The target is the three-Cys-motif partner protein TcmP from Brevibacterium.

Target sequence: MTANDAFFKQRKPVAVFKHKLLVDYLTAWATKLSVYSNGAVAFLDGYAGTGRYEDGTPGSPLVAMNAAQALRDQQSPKVLRNFFVESDPKYFKELKKNVLSHPLGQTARLYPG

Starting minibinder: MEHYVALIVNGFFPLTNPEPFPFPNLSPKKRKKLKKIVKVLIKAVMEISQTEDPKKIEKNEKKIMKAFKKIRKLKQ

In silico complex, binder last:
Amino acid sequence: MTANDAFFKQRKPVAVFKHKLLVDYLTAWATKLSVYSNGAVAFLDGYAGTGRYEDGTPGSPLVAMNAAQALRDQQSPKVLRNFFVESDPKYFKELKKNVLSHPLGQTARLYPG
Amino acid sequence: MEHYVALIVNGFFPLTNPEPFPFPNLSPKKRKKLKKIVKVLIKAVMEISQTEDPKKIEKNEKKIMKAFKKIRKLKQ
Repeated sequence: MTANDAFFKQRKPVAVFKHKLLVDYLTAWATKLSVYSNGAVAFLDGYAGTGRYEDGTPGSPLVAMNAAQALRDQQSPKVLRNFFVESDPKYFKELKKNVLSHPLGQTARLYPG
Repeated sequence: MEHYVALIVNGFFPLTNPEPFPFPNLSPKKRKKLKKIVKVLIKAVMEISQTEDPKKIEKNEKKIMKAFKKIRKLKQ
């Protein structure tokens, strides 16, 4: 068993590492694509859930909001347009709460599915 | 097309799931349907991003919501 495969997959800190990787990935991806576009870079999460895991860590919607913030904070600011869809009314209520509490929350488009 | 759209449907983002493919048993017919739905989603997001017309925005938002209803049926 390679140390890379077993070590990485079995540790609880993997969720924290996944979130940082996702933020960095989306930020790099959007930065690269904005060179080829007139600023219209978008991210759509069609199964947004509540926006957080049960332990409170950011799910993909809040990762995308953090990436949007990171792009805005660059020396040459970039815009990431976020679209989130959740069909369960209880999850959607929590999703709205979690996303709208983010500093850029008003820039996201939220759909009850 | 002058704009790019990233599309992530839960379970397709490779770094959120240690398994290589979150839907390993999706039939070829269902995969083909999914590809068509994804094209509709990309087009709808692009239309929303390129306009300030509230009627066009509402029309494309309805397409997004219909598209995810179809995707949910495919995942069953």

Every structure and outcome here is a computed prediction, not a laboratory measurement.

## Design 1: Loop position 16

The first mutation puts proline in place of the binder's Thr16, a loop residue whose partners are unknown because the starting binder cannot be placed reliably on the target. The change is predicted to be neutral. Proline can stiffen a loop, but the placement stays uncertain, and the starting sequence remains the incumbent, the best design so far.

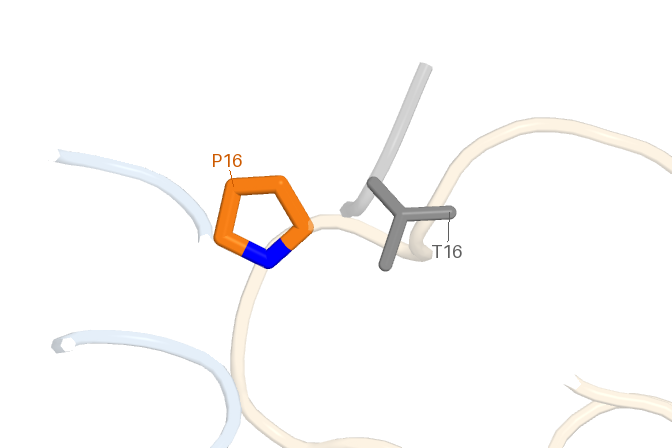
Proline (orange) in place of Thr16 (gray), with the old binder laid onto the new pose and no target residue (blue in other close-ups) near enough to draw. In every panel, a dashed line is a polar contact in that particular model; the description keeps to bonds found in a majority of the models.

## Design 2: A shorter acid

Next comes aspartate in place of Glu61, in the binder's second helix, again with no dependable contacts beforehand. Predicted affinity increases sharply, and this becomes the incumbent. Asp61 forms a salt bridge with the target's Arg109 and both hydrogen-bonds to and rests against its Tyr111. Since the charge is unchanged, the shorter side chain probably holds the carboxylate at a better distance from this pair.

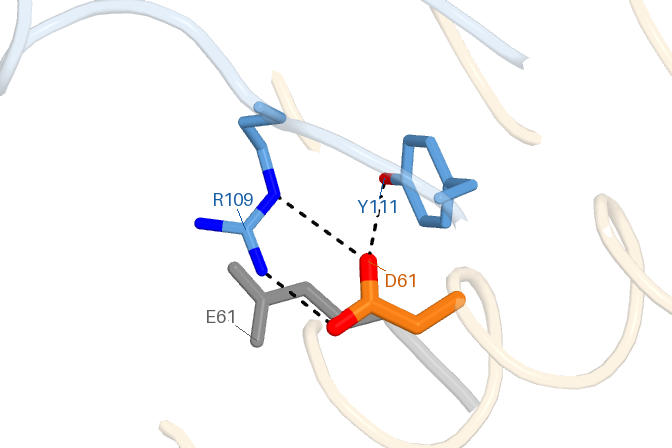
Aspartate in place of Glu61, with target residues Arg109 and Tyr111.

## Design 3: Along the first strand

The binder's first strand takes glutamine in place of His3, proline in place of Ala6 and valine in place of Ile8. On the target, His3 contacts Ala40, Ala6 touches Trp29 and Phe43, and Ile8 touches Phe43 and Asp45. The latter two also make backbone hydrogen bonds spanning target Ala42, Leu44 and Gly46.

The trio is predicted to weaken binding and is dropped. Gln3 now meets target Ser37, Pro6 keeps only Trp29, and Val8 loses Asp45 and Gly46. Proline lacks the amide hydrogen used in strand pairing, making it a plausible culprit, though it is not tested alone.

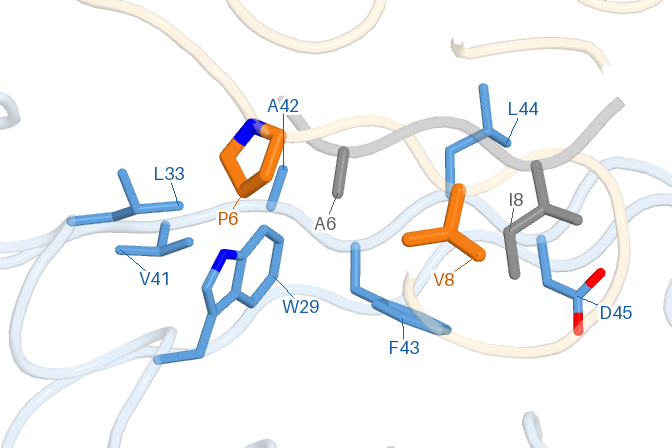
Valine in place of Ile8 and proline in place of Ala6, beside target Trp29, Leu33 and Val41 through Asp45.

## Design 4: Both strands and a helix

This design puts valine in place of His3, phenylalanine in place of Pro14 and isoleucine in place of Met65. His3 hydrogen-bonds to the backbone of target Ala40, second-strand Pro14 has no consistent partner, and second-helix Met65 lies against target Tyr111, Pro112 and Gly113.

The combination comes out ahead in the prediction, and all three mutations carry forward. The binder repositions, with Ile65 touching only Tyr111 and neither Val3 nor Phe14 steadily engaged. These contacts do not explain the gain, although valine and phenylalanine generally suit strands.

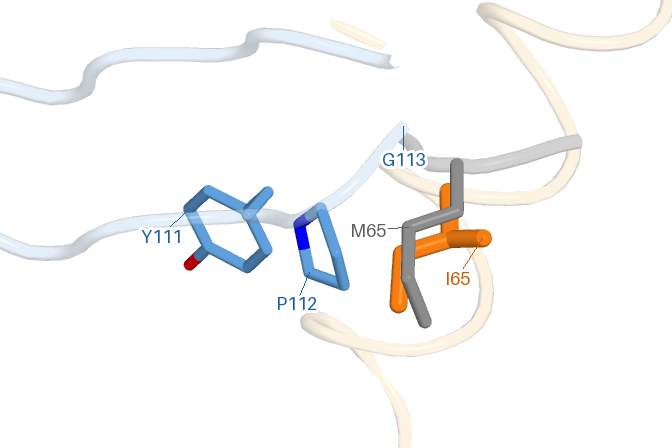
Isoleucine in place of Met65, near target Tyr111, Pro112 and Gly113.

## Design 5: A longer side chain at 9

Here leucine goes in place of Val9, a first-strand residue with no lasting hold on the target. Predicted affinity is about the same, so the incumbent stays. Leu9 reaches the target's Tyr47, but that extra contact apparently adds little.

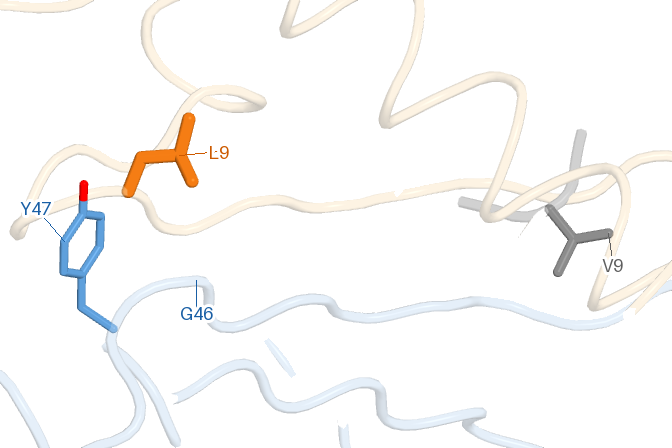
Leucine in place of Val9 near target Gly46 and Tyr47, with the old binder laid onto the new pose.

## Design 6: Loop position 21

A binder loop receives glutamine in place of Phe21, which has no regular target partner. The mutation is predicted to be neutral and is not kept. Gln21 only grazes target Gln10, suggesting that this position is too peripheral for its polarity to matter much.

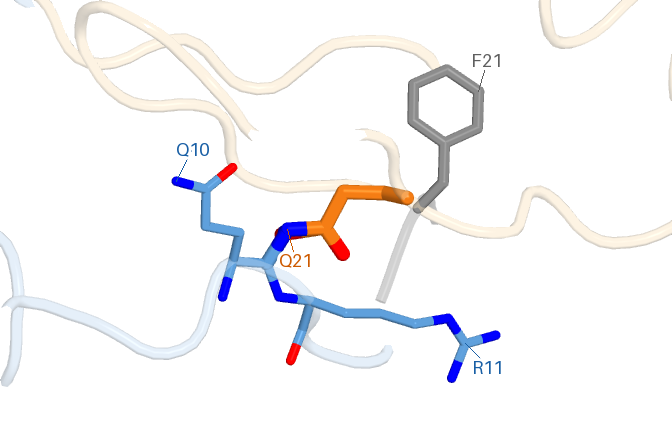
Glutamine in place of Phe21 near target Gln10 and Arg11, with the old binder overlaid on the new pose.

## Design 7: Terminus, strand and helix

The binder gets serine in place of Met1, glutamine in place of Leu7, leucine in place of Ile8 and lysine in place of Ile65. Of these, only Ile65 has a steady contact in the incumbent's current pose, with target Tyr111.

Predicted affinity is far lower, and the set is discarded. In a shifted pose, Gln7 skims target Phe43 and Leu44, Leu8 engages the same strand, and Lys65 meets Tyr111 and Pro112. Binder Leu15 loses target Trp29. Bringing polar groups to these largely nonpolar surfaces may be costly, but no single mutation can be blamed.

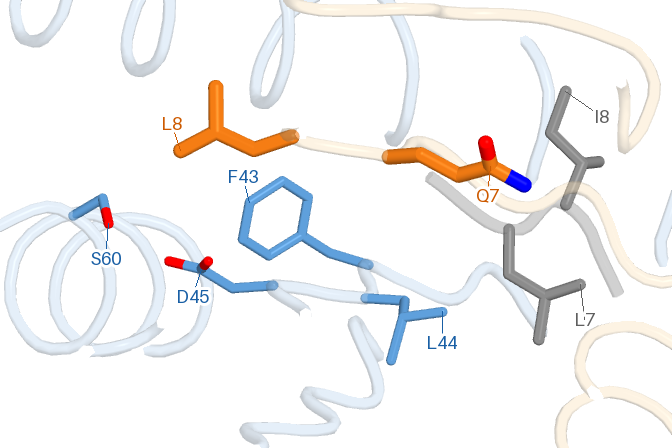
Leucine in place of Ile8 and glutamine in place of Leu7 near target Phe43, Leu44, Asp45 and Ser60, with the old binder overlaid on the new pose.

## Design 8: From ring to chain at 68

The second helix takes methionine in place of Phe68, whose ring sits against target Leu44, Gly46 and Val85. This is predicted to strengthen binding, giving a new incumbent.

Met68 contacts Gly46, Tyr47 and Val85. As the binder resettles, its Ile64 reaches target Phe83 and its Arg72 reaches Tyr47. A flexible hydrophobic chain may let the helix fit this surface better than a rigid ring does.

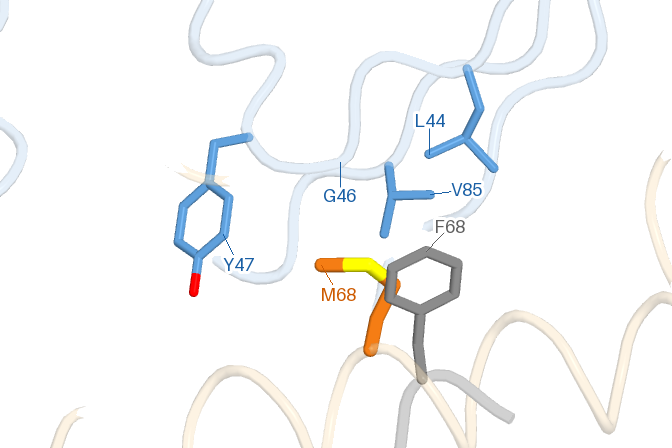
Methionine in place of Phe68, among target Leu44, Gly46, Tyr47 and Val85.

## Design 9: A charge at 64

One helical turn away, lysine goes in place of Ile64, which nestles against the target's Phe83 and Tyr111. The design falls far behind in the prediction, so isoleucine stays. The binder no longer has a trustworthy placement, leaving no new contacts to read. A likely explanation is that the two rings favor a compact nonpolar partner over a charge that is costly to bury.

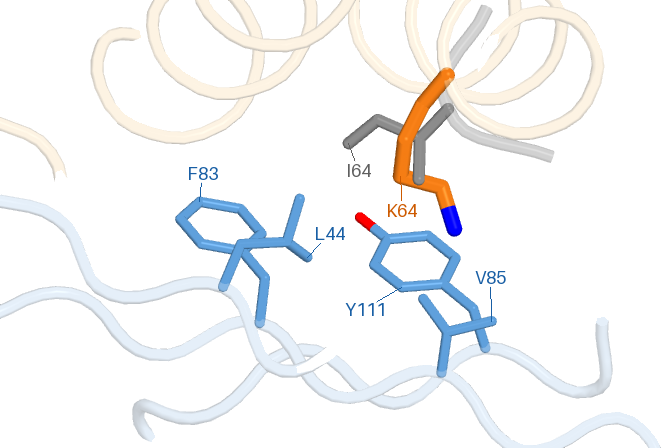
Lysine in place of Ile64, with target Leu44, Phe83, Val85 and Tyr111.

## Design 10: Changing side-chain sizes

This design has phenylalanine in place of Leu7, tryptophan in place of Leu15, glutamine in place of Ser49 and glycine in place of Arg72. From the binder's strands, Leu7 touches target Leu44 and Leu15 touches Trp29. First-helix Ser49 brushes target Ala42, Arg81 and Phe83, while second-helix Arg72 contacts Tyr47 and Ser87 and hydrogen-bonds to the Gly113 backbone.

Predicted affinity decreases steeply, and none of the four is kept. The pose moves: Phe7 retains Leu44 and Gln49 gains a hydrogen bond to Arg81, but Trp15 and Gly72 hardly reach the target. Binder Ile8 also loses its backbone bond to target Gly46. Losing arginine's contacts and adding helix-loosening glycine could contribute, though the effects cannot be separated.

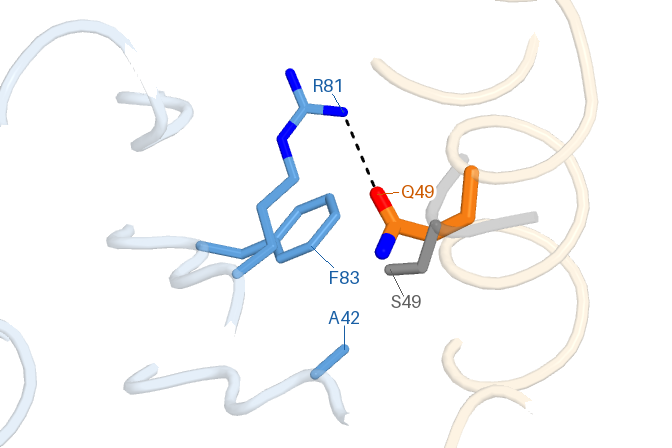
Glutamine in place of Ser49, facing target Ala42, Arg81 and Phe83.

## Design 11: A charge at 41

The first helix receives arginine in place of Leu41, which lightly contacts target Leu44. The mutation is predicted to be strongly deleterious, and the incumbent stands. Arg41 presses against Leu44, but the binder shifts, and its Glu2 and Tyr4 lose their backbone bonds to target Ala40. Accommodating a long, charged side chain beside leucine may pry open that end of the strand pairing.

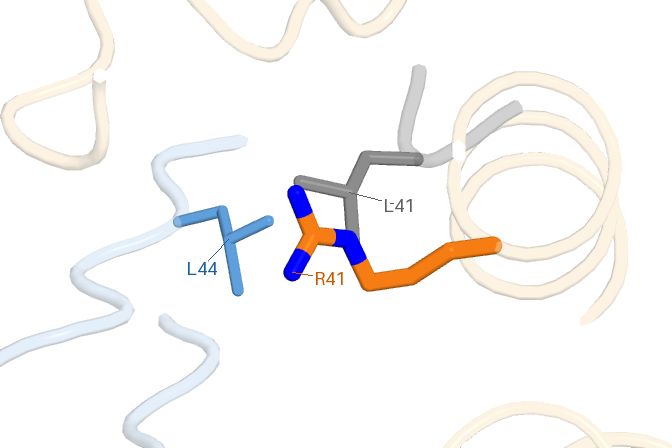
Arginine in place of Leu41, next to target Leu44.

## Design 12: Proline at 4

Now proline goes in place of Tyr4, a first-strand residue that touches target Trp29, Leu33 and Ser37 and pairs with the backbone of Ala40 and Ala42. The prediction is essentially a tie, and tyrosine stays.

Pro4 contacts target Leu33 and Val41 and keeps the Ala42 bond, although pairing with Ala40 is lost. New contacts may compensate, including binder Met1 with target Tyr36 and binder Val3 with Val41.

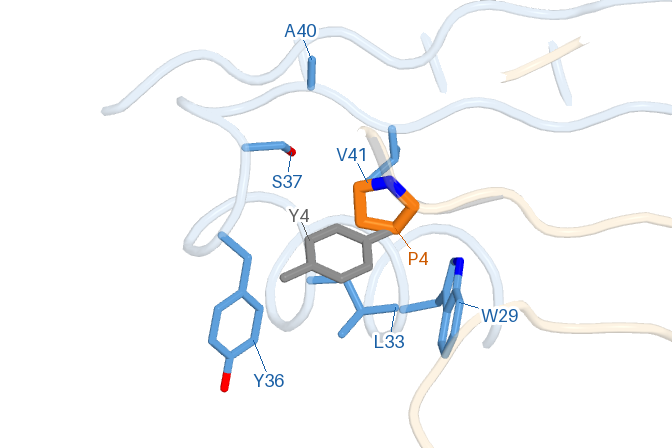
Proline in place of Tyr4, with target Trp29, Leu33, Tyr36, Ser37, Ala40 and Val41.

## Design 13: Hydrophobic replacements

The mutations are tryptophan in place of Leu7, leucine in place of Asp61 and leucine in place of Met68. On the target, Leu7 meets Leu44, Asp61 holds Arg109 and Tyr111, and Met68 covers Gly46, Tyr47 and Val85.

Together they are predicted to weaken binding greatly and are set aside. No reliable binding arrangement remains. Leucine cannot make aspartate's salt bridge or hydrogen bond, a suspicious loss given design 2, but the other mutations may share responsibility.

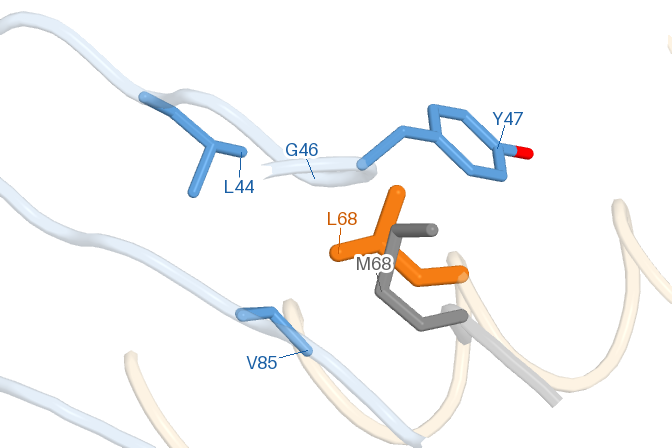
Leucine in place of Met68, with target Leu44, Gly46, Tyr47 and Val85.

## Design 14: Valine at 49

This time the first helix carries valine in place of Ser49, which just reaches target Ala42, Arg81 and Phe83. Predicted affinity hardly moves, leaving the incumbent unchanged. In an adjusted pose, Val49 sits more fully against Arg81 and Phe83, and binder Leu41 against target Leu44. The site seems to accept a small nonpolar group without needing one.

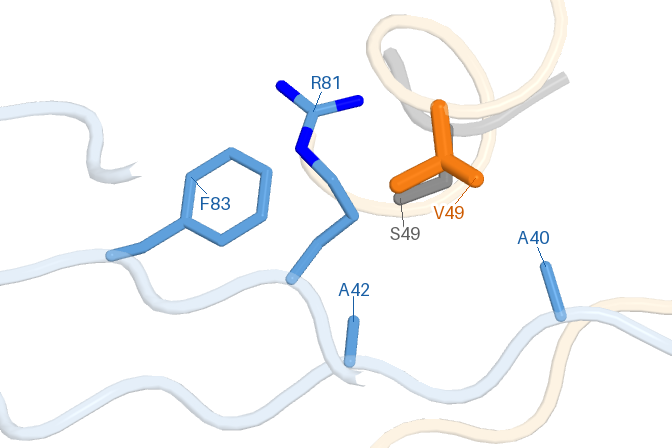
Valine in place of Ser49, near target Ala40, Ala42, Arg81 and Phe83.

## Design 15: A different ring at 13

The second strand takes histidine in place of Phe13, which leans on Tyr25 in a target helix. The swap is predicted to be neutral and is not adopted. His13 finds no stable partner, and binder Leu15 loses target Trp29, suggesting that these second-strand contacts contribute only modestly.

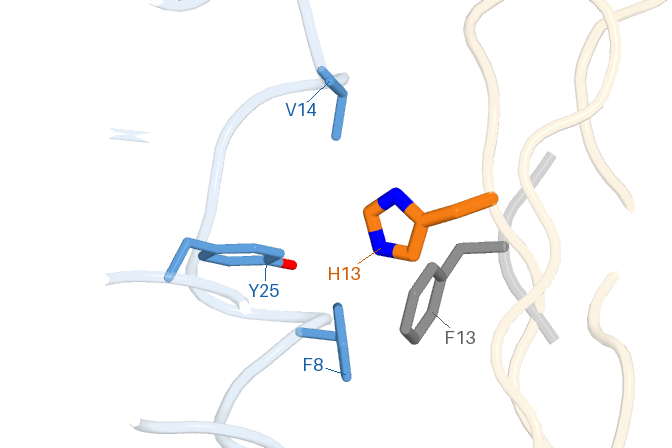
Histidine in place of Phe13, with target Phe8, Val14 and Tyr25.

## Design 16: Reversing a charge

Glutamate goes in place of Lys69, a second-helix residue in glancing contact with target Gly113. The design comes out level in the prediction, so lysine remains. Glu69 makes no persistent contact, while binder Phe13 picks up target Leu21. Position 69 probably faces enough solvent to tolerate either charge.

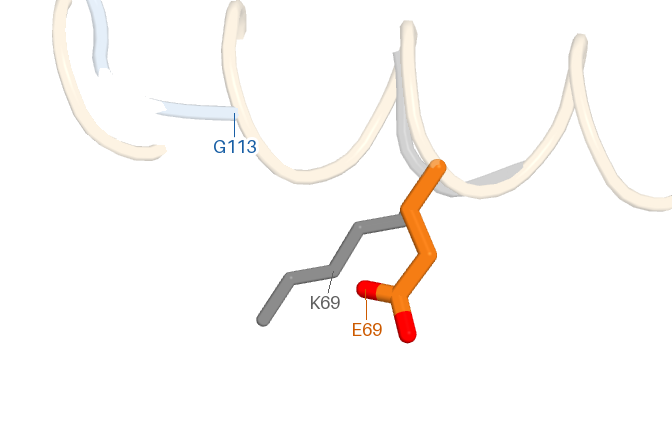
Glutamate in place of Lys69, near target Gly113.

## Design 17: The strand's end and position 49

This design combines asparagine in place of Ile8, leucine in place of Val9, aspartate in place of Asn10 and valine in place of Ser49. Ile8 touches target Leu22 and Phe43 and pairs with the backbone of Leu44 and Gly46. Val9 and the adjoining loop's Asn10 contact target Tyr47, while Ser49 skims Ala42, Arg81 and Phe83.

The set is predicted to be beneficial and becomes the incumbent. Asn8 preserves the backbone pairing, contacts target Phe43 and Asp45, and adds a hydrogen bond to target Ser60. Leu9 makes only light contact, Asp10 stays on Tyr47, and Val49 meets Arg81 and Phe83. Binder Phe13 and Leu41 also settle against target Leu22 and Leu44, respectively.

Leu9 and Val49 each look neutral alone, which points toward Asn8, Asp10 or a joint effect. The Ser60 bond is an appealing explanation, but no design isolates it.

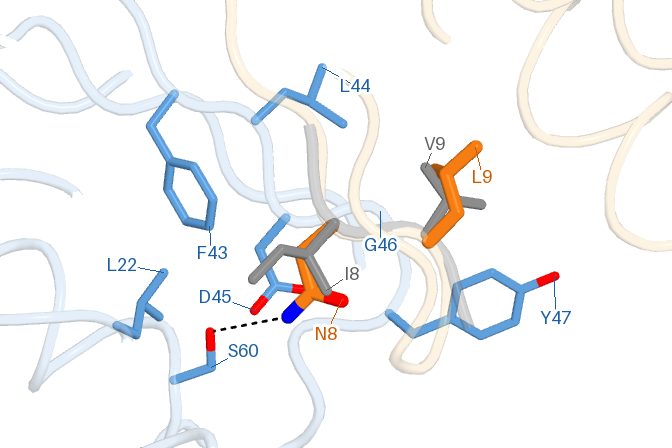
Asparagine in place of Ile8 and leucine in place of Val9, with target Leu22, Phe43 through Tyr47, and Ser60.

## What the predictions favor

Design 17 is the best overall, with predicted affinity far higher than the starting binder's.

Final sequence: MEVYVALNLDGFFFLTNPEPFPFPNLSPKKRKKLKKIVKVLIKAVMEIVQTEDPKKIEKNDKKIIKAMKKIRKLKQ

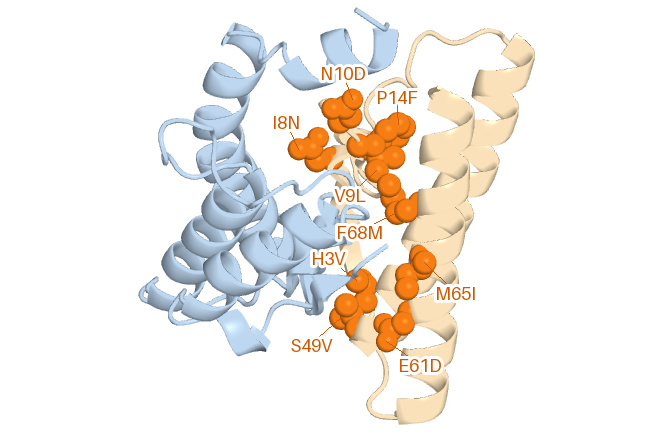
The whole final complex, with the target pale blue, the binder pale orange and side chains that differ from the start as orange spheres.

The predictions favor a binder whose residues 2, 4, 6 and 8 pair backbone to backbone with the target from Ala40 to Gly46. The best design has alanine at 6, against target Trp29, and asparagine at 8, reaching target Ser60. Proline is tolerated at 4, near the strand's start, but looks risky at 6.

The clearest side-chain preferences lie on the binder's helices. Position 61 favors a short acid for target Arg109 and Tyr111, position 64 a nonpolar residue for Phe83 and Tyr111, and position 68 flexible methionine for Gly46, Tyr47 and Val85. Leucine suits position 41, beside target Leu44. The binder's Leu7, Leu15, Ile65 and Arg72 are sensible to retain, though that evidence comes only from combined mutations.

Binder positions 9, 13, 21, 49 and 69 appear more forgiving. For predicted affinity, the main things to avoid are positive charges at 41 or 64, replacing Asp61, and interrupting the middle of the paired strand.